Antibody Fv mutants against a Psychrobacter metal-transporting ATPase

The target sequence comes from a lead, cadmium, zinc and mercury transporting ATPase of an unclassified Psychrobacter: MTETKPIELSIEGMSCASCVGRVEKSLAKVAGVQQATVNLATERAWIKGDAQIQTSDLIEAVKKSGLRGQTGRTRPK

The starting heavy and light chains, each numbered sequentially, are: VH: QVQLVESGGGVVQPGRSLRLSCAASGFTFSDYDMHWVRQAPGKGLEWVAVIFDDDGSEYYADSVKGRFTISRDNSKNTLYLQMNSLRAEDTAVYYCARKFYDDDTPTIIYDIWGQGTMVTVSS VL: DIQMTQSPSTLSASVGDRVTITCRASQSVRDLLAWYQQKPGKAPKLLIYKASTLQSGVPLRFSGSGSGTEFTLTISSLQPDDFATYYCQQSYITITFGQGTKVEIK

None of these binders has been made or tested, and all structures and binding effects are computed predictions.

Mutant 1. Heavy K99P+I108L alters CDR-H3, where Lys99 has no steady target contact and Ile108 packs against target Asn39. Carrying these replacements, the modelled complex appears less stable than with the parent sequence, here the starting design. Leu108 still meets Asn39 and Pro99 makes no lasting contact, but the salt bridge from heavy Asp53 to target Arg75 is among several contacts lost elsewhere. A shift in loop shape may be responsible.

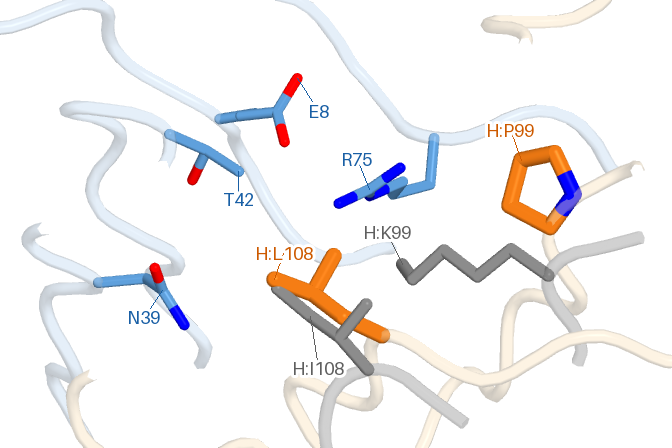
Heavy K99P+I108L is shown near target Glu8, Asn39, Thr42 and Arg75, with old side chains gray, new ones orange and target residues blue. Only one of the repeated predictions is pictured each time, with dashes for its possible hydrogen bonds; the text goes by what most predictions agree on, which may be fewer bonds.

Mutant 2. Heavy K99R+D103A changes Lys99 along with Asp103, which packs on target Lys5 and Pro6, forms a salt bridge with Lys5 and hydrogen-bonds through its backbone to target Lys48. This mutant is predicted to bind less avidly than the parent sequence. Its position on the target is uncertain, so new contacts cannot be assigned. Losing the salt bridge may contribute, as may the arginine.

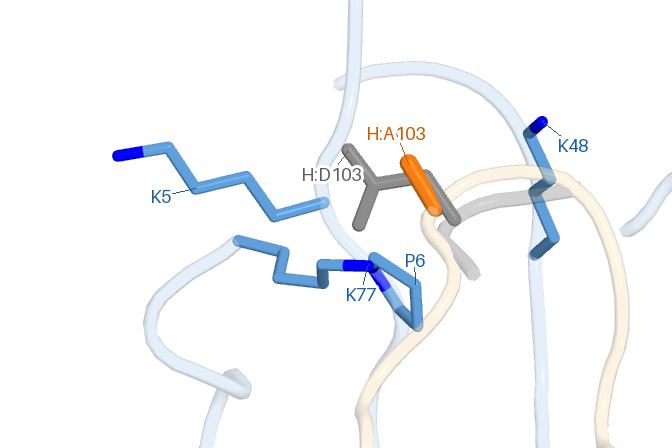
Heavy D103A is shown with target Lys5, Pro6, Lys48 and Lys77.

Mutant 3. Heavy D53T+P106R+I108V replaces CDR-H2 Asp53, which pairs with target Arg73 and Arg75, Pro106, which rests on target Thr37 and Trp46, and Ile108 beside target Asn39. Predicted binding after these replacements is much weaker. No reliable binding geometry emerges. Removing an acid and adding a base plausibly suits this arginine-rich surface poorly, and the proline may also help shape CDR-H3.

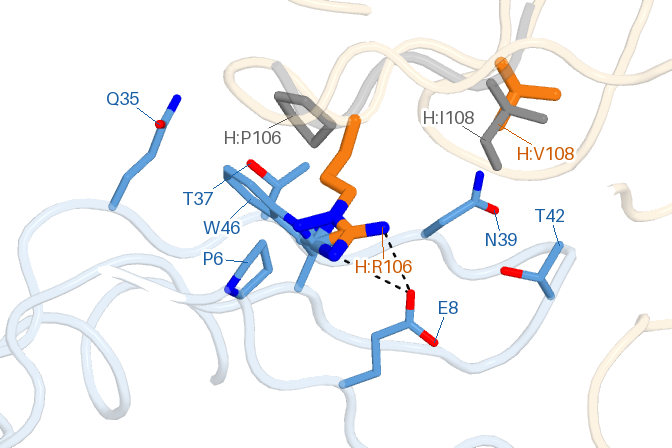
Heavy P106R+I108V is shown near target Thr37, Asn39 and Trp46.

Mutant 4. Heavy V50S+D55W+K99Y changes Val50, which only grazes target Thr42, Asp55, which forms a salt bridge with target Arg44, and the noncontacting Lys99. Following these replacements, the binder is expected to hold the target far less tightly. The model cannot place it with confidence. Exchanging a small, paired acid for bulky tryptophan is one possible cause, though its effect is not isolated.

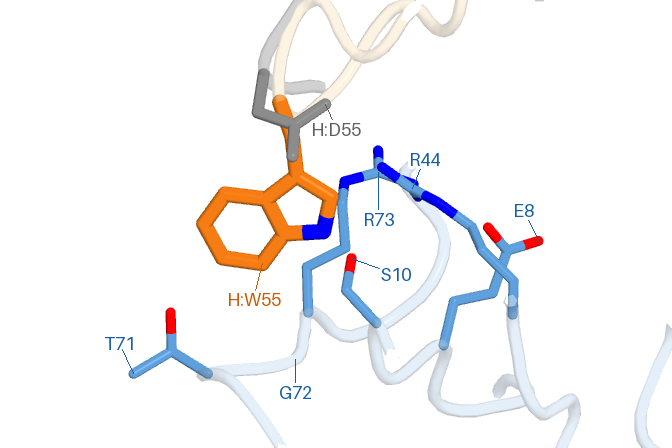
Heavy D55W, laid onto the parent's pose, is shown near target Glu8, Ser10, Arg44 and Arg73.

Mutant 5. Heavy D31S+Y101L+I108L replaces CDR-H1 Asp31, which has no steady contact, Tyr101, which packs on target Arg75, and Ile108 at target Asn39. With these replacements, the computed complex appears less stable than the parent's. Leu108 keeps its packing, while neither Ser31 nor Leu101 engages the target. The loss of an aromatic ring against Arg75 may matter, although I108L is also shared with mutant 1.

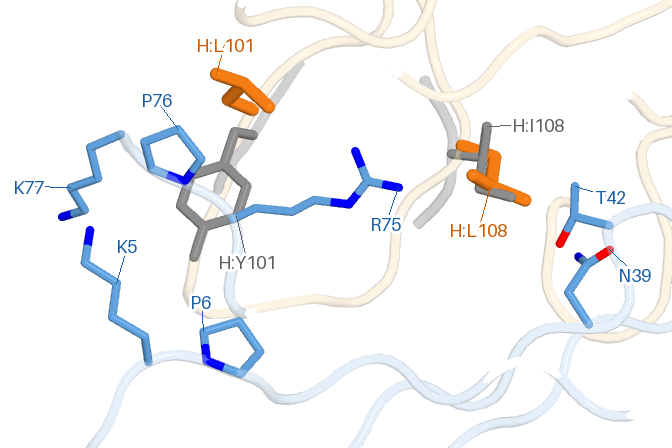
Heavy Y101L+I108L is shown near target Asn39, Arg75 and Pro76.

Mutant 6. Heavy Y59K replaces a CDR-H2 tyrosine that packs on target Thr42 and Glu43. The mutant is predicted to bind far more avidly than the parent sequence. Lys59 preserves that packing and adds a salt bridge with Glu43, so its long, positively tipped side chain seems well matched to this acidic spot. The gain comes despite lost contacts from heavy Asp33 to target Arg75 and from light Ile93 to target Leu40 and Ala41. Y59K is carried forward into the parent sequence.

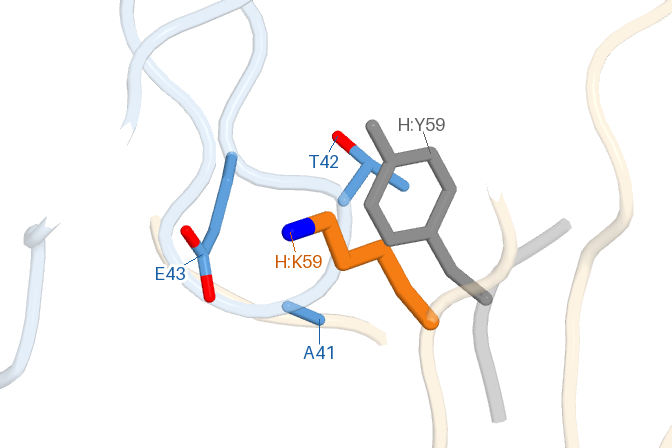
Heavy Y59K is shown with target Ala41, Thr42 and Glu43.

Mutant 7. Heavy S57A+D103Y replaces Ser57, which hydrogen-bonds to target Arg44, and Asp103, the salt-bridge partner of target Lys5. Binding after this pair is computed to be weaker. Ala57 loses its contact, while Tyr103 spreads over target Lys5, Pro6, Arg75, Pro76 and Lys77 and hydrogen-bonds to the backbone of the last three. The broader packing apparently fails to repay the polar interactions given up.

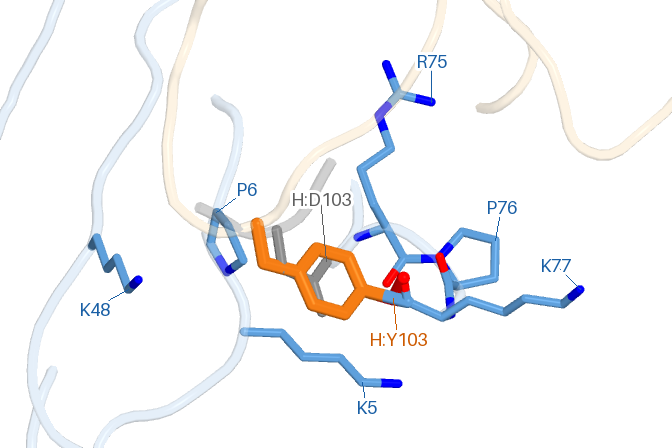
Heavy D103Y is shown with target Lys5, Pro6, Lys48, Arg75, Pro76 and Lys77.

Mutant 8. Heavy F52M+K59R with light I93K changes Phe52, which packs on target Thr42 and Arg44, Lys59, paired with target Glu43, and CDR-L3 Ile93, whose backbone bonds to that of target Leu40. The resulting binder is expected to bind less tightly than the parent sequence. All these interactions survive, and Arg59 and Lys93 additionally reach target Ala41 and Val20, respectively. The contacts do not explain the decline.

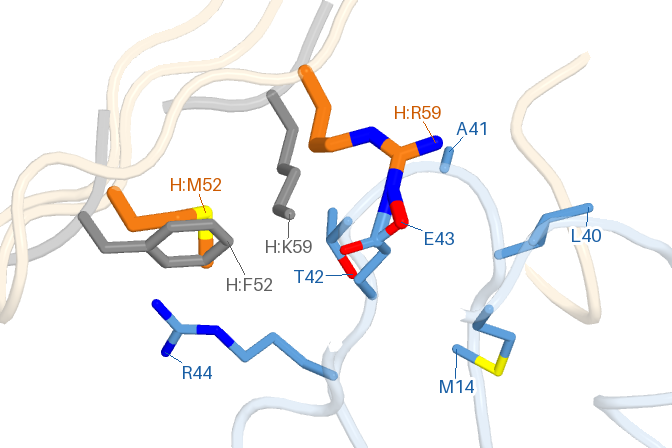
Heavy F52M+K59R is shown near target Ala41, Thr42, Glu43 and Arg44.

Mutant 9. Heavy D103Y alone replaces the aspartate that engages target Lys5, Pro6 and Lys48. Carrying it, the modelled complex appears less stable than the parent's. Tyr103 packs on Lys5 and Pro6 and hydrogen-bonds to the Lys5 backbone, but the salt bridge and the bond to Lys48 are gone. In this background, the ring seems an inadequate substitute for the charge.

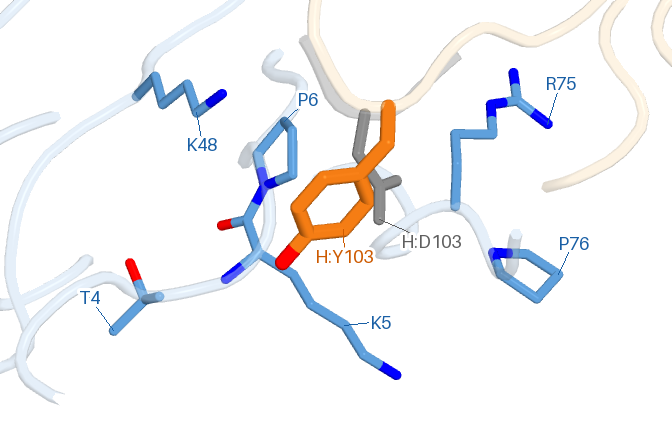
Heavy D103Y is shown near target Thr4, Lys5, Pro6 and Lys48.

Mutant 10. Heavy D53Y replaces the aspartate paired with target Arg73 and Arg75. This mutant is predicted to bind about as well as the parent sequence, which is retained. Tyr53 packs on both arginines and hydrogen-bonds to their backbones, an arrangement that apparently offsets the lost salt bridges.

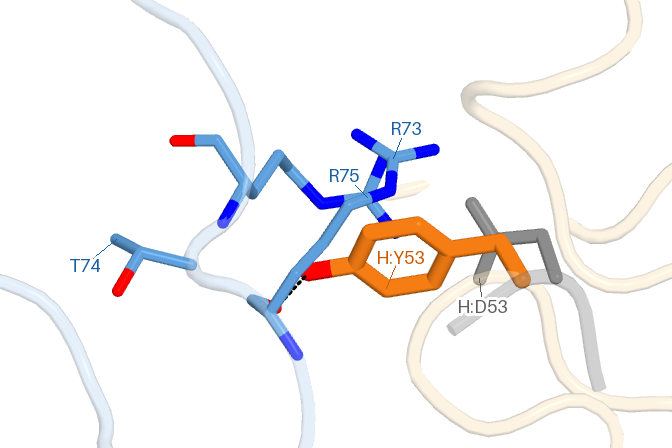
Heavy D53Y is shown with target Arg73, Thr74 and Arg75.

Mutant 11. Heavy D103Y with light I93P replaces Asp103, at target Lys5, Pro6 and Lys48, and Ile93, backbone-bonded to target Leu40. Predicted binding after these replacements is stronger. Tyr103 packs on target Lys5, Pro6 and Lys77 and bonds to the backbone of target Thr4 and Lys5. Pro93 keeps the Leu40 bond, and neighboring light Tyr92 gains packing on target Val20 and Glu24. Because D103Y alone is unfavorable in the same parent, the gain points to the proline or to the pairing, perhaps through a stiffer CDR-L3. Both replacements join the parent sequence.

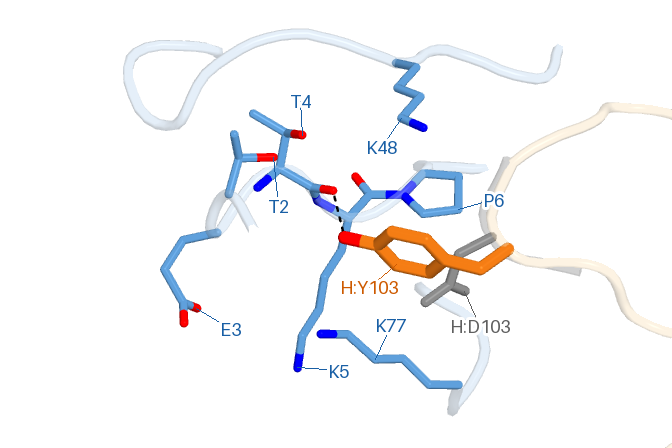
Heavy D103Y is shown near target Thr4, Lys5, Pro6 and Lys77.

Mutant 12. Heavy D104I with light T94N+I95E replaces Asp104, which forms a salt bridge with target Lys48, Thr94, which contacts target Asn39 and Leu40, and Ile95, which packs on target Ala41. Following these replacements, the binder is expected to bind far less tightly than the parent sequence. No dependable docked structure results. Removing a charge pair and putting an acid against a small hydrophobic residue could each be costly.

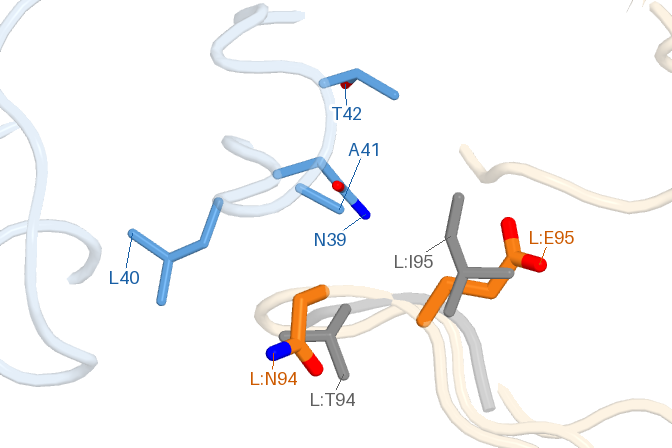
Light T94N+I95E is shown with target Asn39, Leu40, Ala41 and Thr42.

Mutant 13. Heavy Y101F+D104E changes Tyr101, which now packs on target Arg75 and Pro76 and bonds to the Arg75 backbone, and Asp104, paired with target Lys48. With this pair, the computed complex appears about as stable as the parent's, and neither replacement is kept. Phe101 packs on target Arg75 and Lys77, while Glu104 maintains the salt bridge but lies near the like-charged target Glu3. Retaining a ring and an acid seems sufficient.

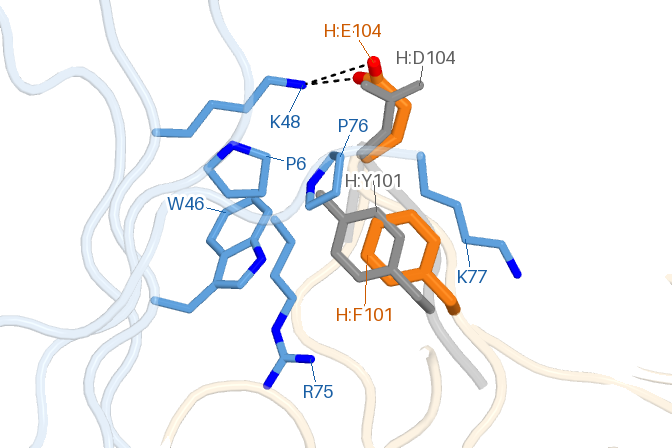
Heavy Y101F+D104E is shown near target Lys48, Arg75, Pro76 and Lys77.

Mutant 14. Heavy F52H replaces the phenylalanine lying against target Thr42 and Arg44. The mutant is predicted to bind about as avidly as the parent sequence, which stays unchanged. His52 packs on the same residues, suggesting that a smaller, more polar ring fills the site adequately.

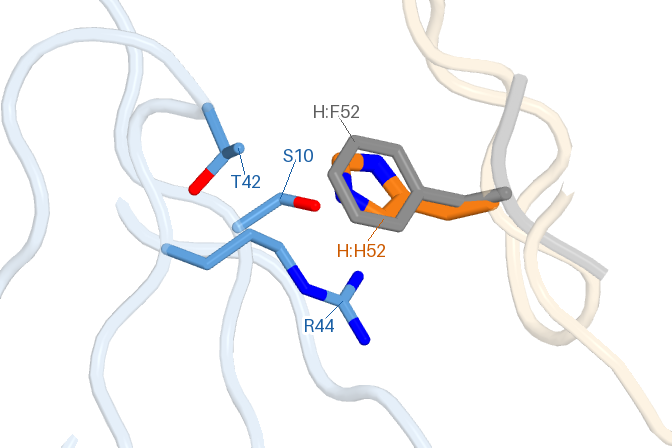
Heavy F52H is shown with target Ser10, Thr42 and Arg44.

Mutant 15. Heavy D33A+Y103K replaces Asp33, which again pairs with target Arg75 but sits near target Glu8, and Tyr103, which lies along target Lys5, Pro6 and Lys77. Computed binding afterward is about the same, and the parent sequence stands. Ala33 only brushes Arg75. Lys103 packs on Pro6 and bonds through its backbone to target Lys48, despite their like charges. Relief of the repulsion at Glu8 may balance the losses.

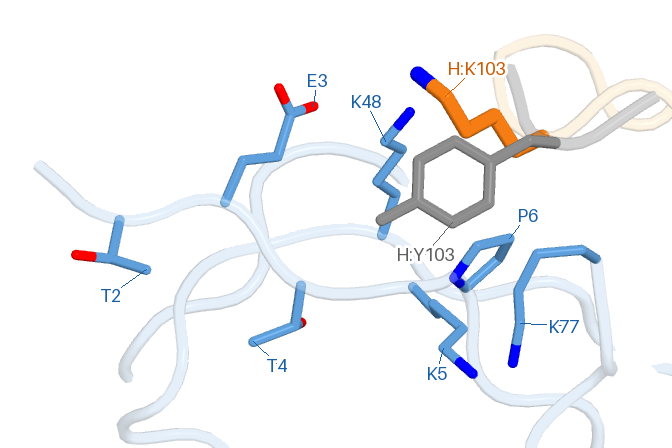
Heavy Y103K is shown near target Lys5, Pro6, Lys48 and Lys77.

Mutant 16. Heavy F52H+D53Y+K99E changes Phe52, at target Thr42 and Arg44, Asp53, paired with target Arg73 and Arg75, and Lys99, still without steady contact. Following these replacements, the binder is expected to bind more tightly than the parent sequence. His52 hydrogen-bonds to the Thr42 backbone and packs on Arg44. Tyr53 packs on both of its arginines and hydrogen-bonds to target Glu8 and Arg73. Glu99 makes no lasting contact. F52H and D53Y are each neutral alone in their earlier parents, so the gain may reflect their cooperation or a longer-range attraction between Glu99 and this basic surface. All three are carried forward.

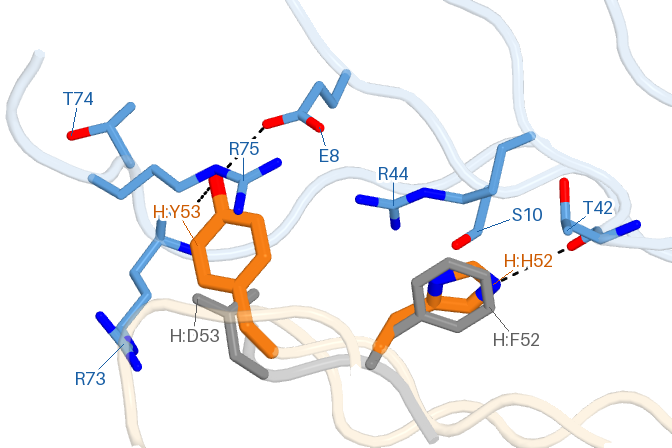
Heavy F52H+D53Y is shown near target Glu8, Thr42, Arg44, Arg73 and Arg75.

Mutant 17. Heavy Y103R with light Y92W replaces Tyr103, which packs on target Thr4, Lys5, Pro6 and Lys77, and Tyr92, which packs on target Val20, Glu24 and Thr37. Carrying both, the modelled complex appears about as stable as the parent's, and neither is adopted. Arg103 keeps the Lys5 and Pro6 packing and bonds to the backbone of target Glu3 and Lys77. Trp92 keeps the Val20 packing and a hydrogen bond to Glu24, and adds one to the backbone of target Val38. New hydrogen bonds seem to compensate for reduced packing.

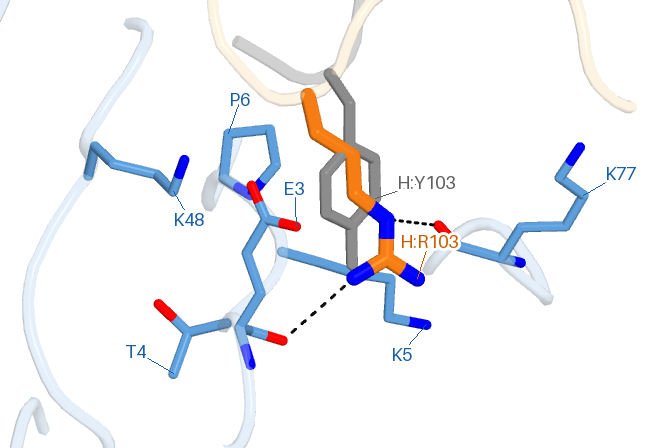
Heavy Y103R is shown near target Glu3, Lys5, Pro6 and Lys77.

Mutant 18. Heavy D54N with light L32V+P93F replaces Asp54, which forms a salt bridge with target Arg44, CDR-L1 Leu32, which skims target Thr37, and Pro93, backbone-bonded to target Leu40. This mutant is predicted to bind far less avidly than the parent sequence. Asn54 hydrogen-bonds to Arg44 without the charge pairing, Val32 loses touch with the target, and heavy Tyr53 loses its hydrogen bonds to target Arg73. Phe93 adds packing on target Ala17, Val20 and Leu40. The lost charge or the loss of proline's rigidity may outweigh that packing.

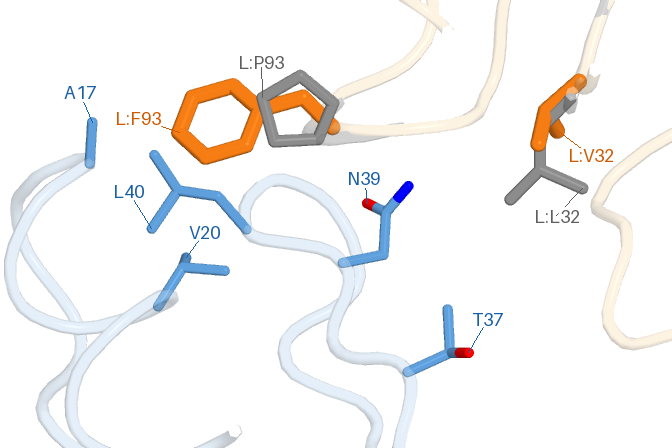
Light L32V+P93F is shown with target Ala17, Val20, Thr37, Asn39 and Leu40.

The best design is mutant 16, which carries heavy F52H+D53Y+Y59K+K99E+D103Y and light I93P. It has a confidently modelled interface and is predicted to bind far more strongly than the starting design. Its sequence is: VH: QVQLVESGGGVVQPGRSLRLSCAASGFTFSDYDMHWVRQAPGKGLEWVAVIHYDDGSEKYADSVKGRFTISRDNSKNTLYLQMNSLRAEDTAVYYCAREFYDYDTPTIIYDIWGQGTMVTVSS VL: DIQMTQSPSTLSASVGDRVTITCRASQSVRDLLAWYQQKPGKAPKLLIYKASTLQSGVPLRFSGSGSGTEFTLTISSLQPDDFATYYCQQSYPTITFGQGTKVEIK

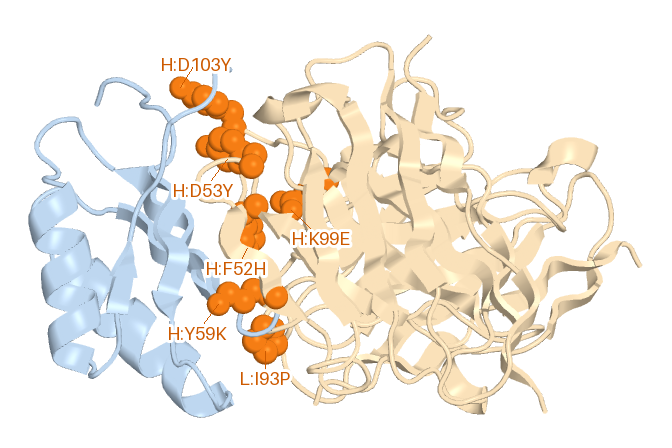
The final complex is shown with the target pale blue, the binder pale orange and side chains that differ from the start as orange spheres.

The predictions favor a binder that matches the target's charges locally. The clearest preference is for lysine at heavy 59, opposite target Glu43. The best design also keeps acids at heavy 54 and 55 for target Arg44, an acid at heavy 104 for target Lys48, and light Arg30 for target Glu24. Rings suit heavy 52, against target Thr42 and Arg44, and heavy 53 and 101, against target Arg75, although aspartate serves comparably at 53 in a direct comparison. Heavy 103 tolerates varied side chains in some combinations, and tyrosine there is favored only alongside light Pro93.

Around target Thr37 to Ala41, the favored design relies on close packing from heavy Trp47, Pro106 and Ile108 and light Tyr92 and Ile95, together with backbone hydrogen bonds from light Ser91, Pro93 and Thr94. The predictions argue against neutralizing heavy 54, 55 or 104, placing charges at heavy 106 or light 95, and exchanging light Pro93 for a bulky residue, though each warning rests on a mutant with several replacements. Added contacts alone do not reliably improve predicted binding.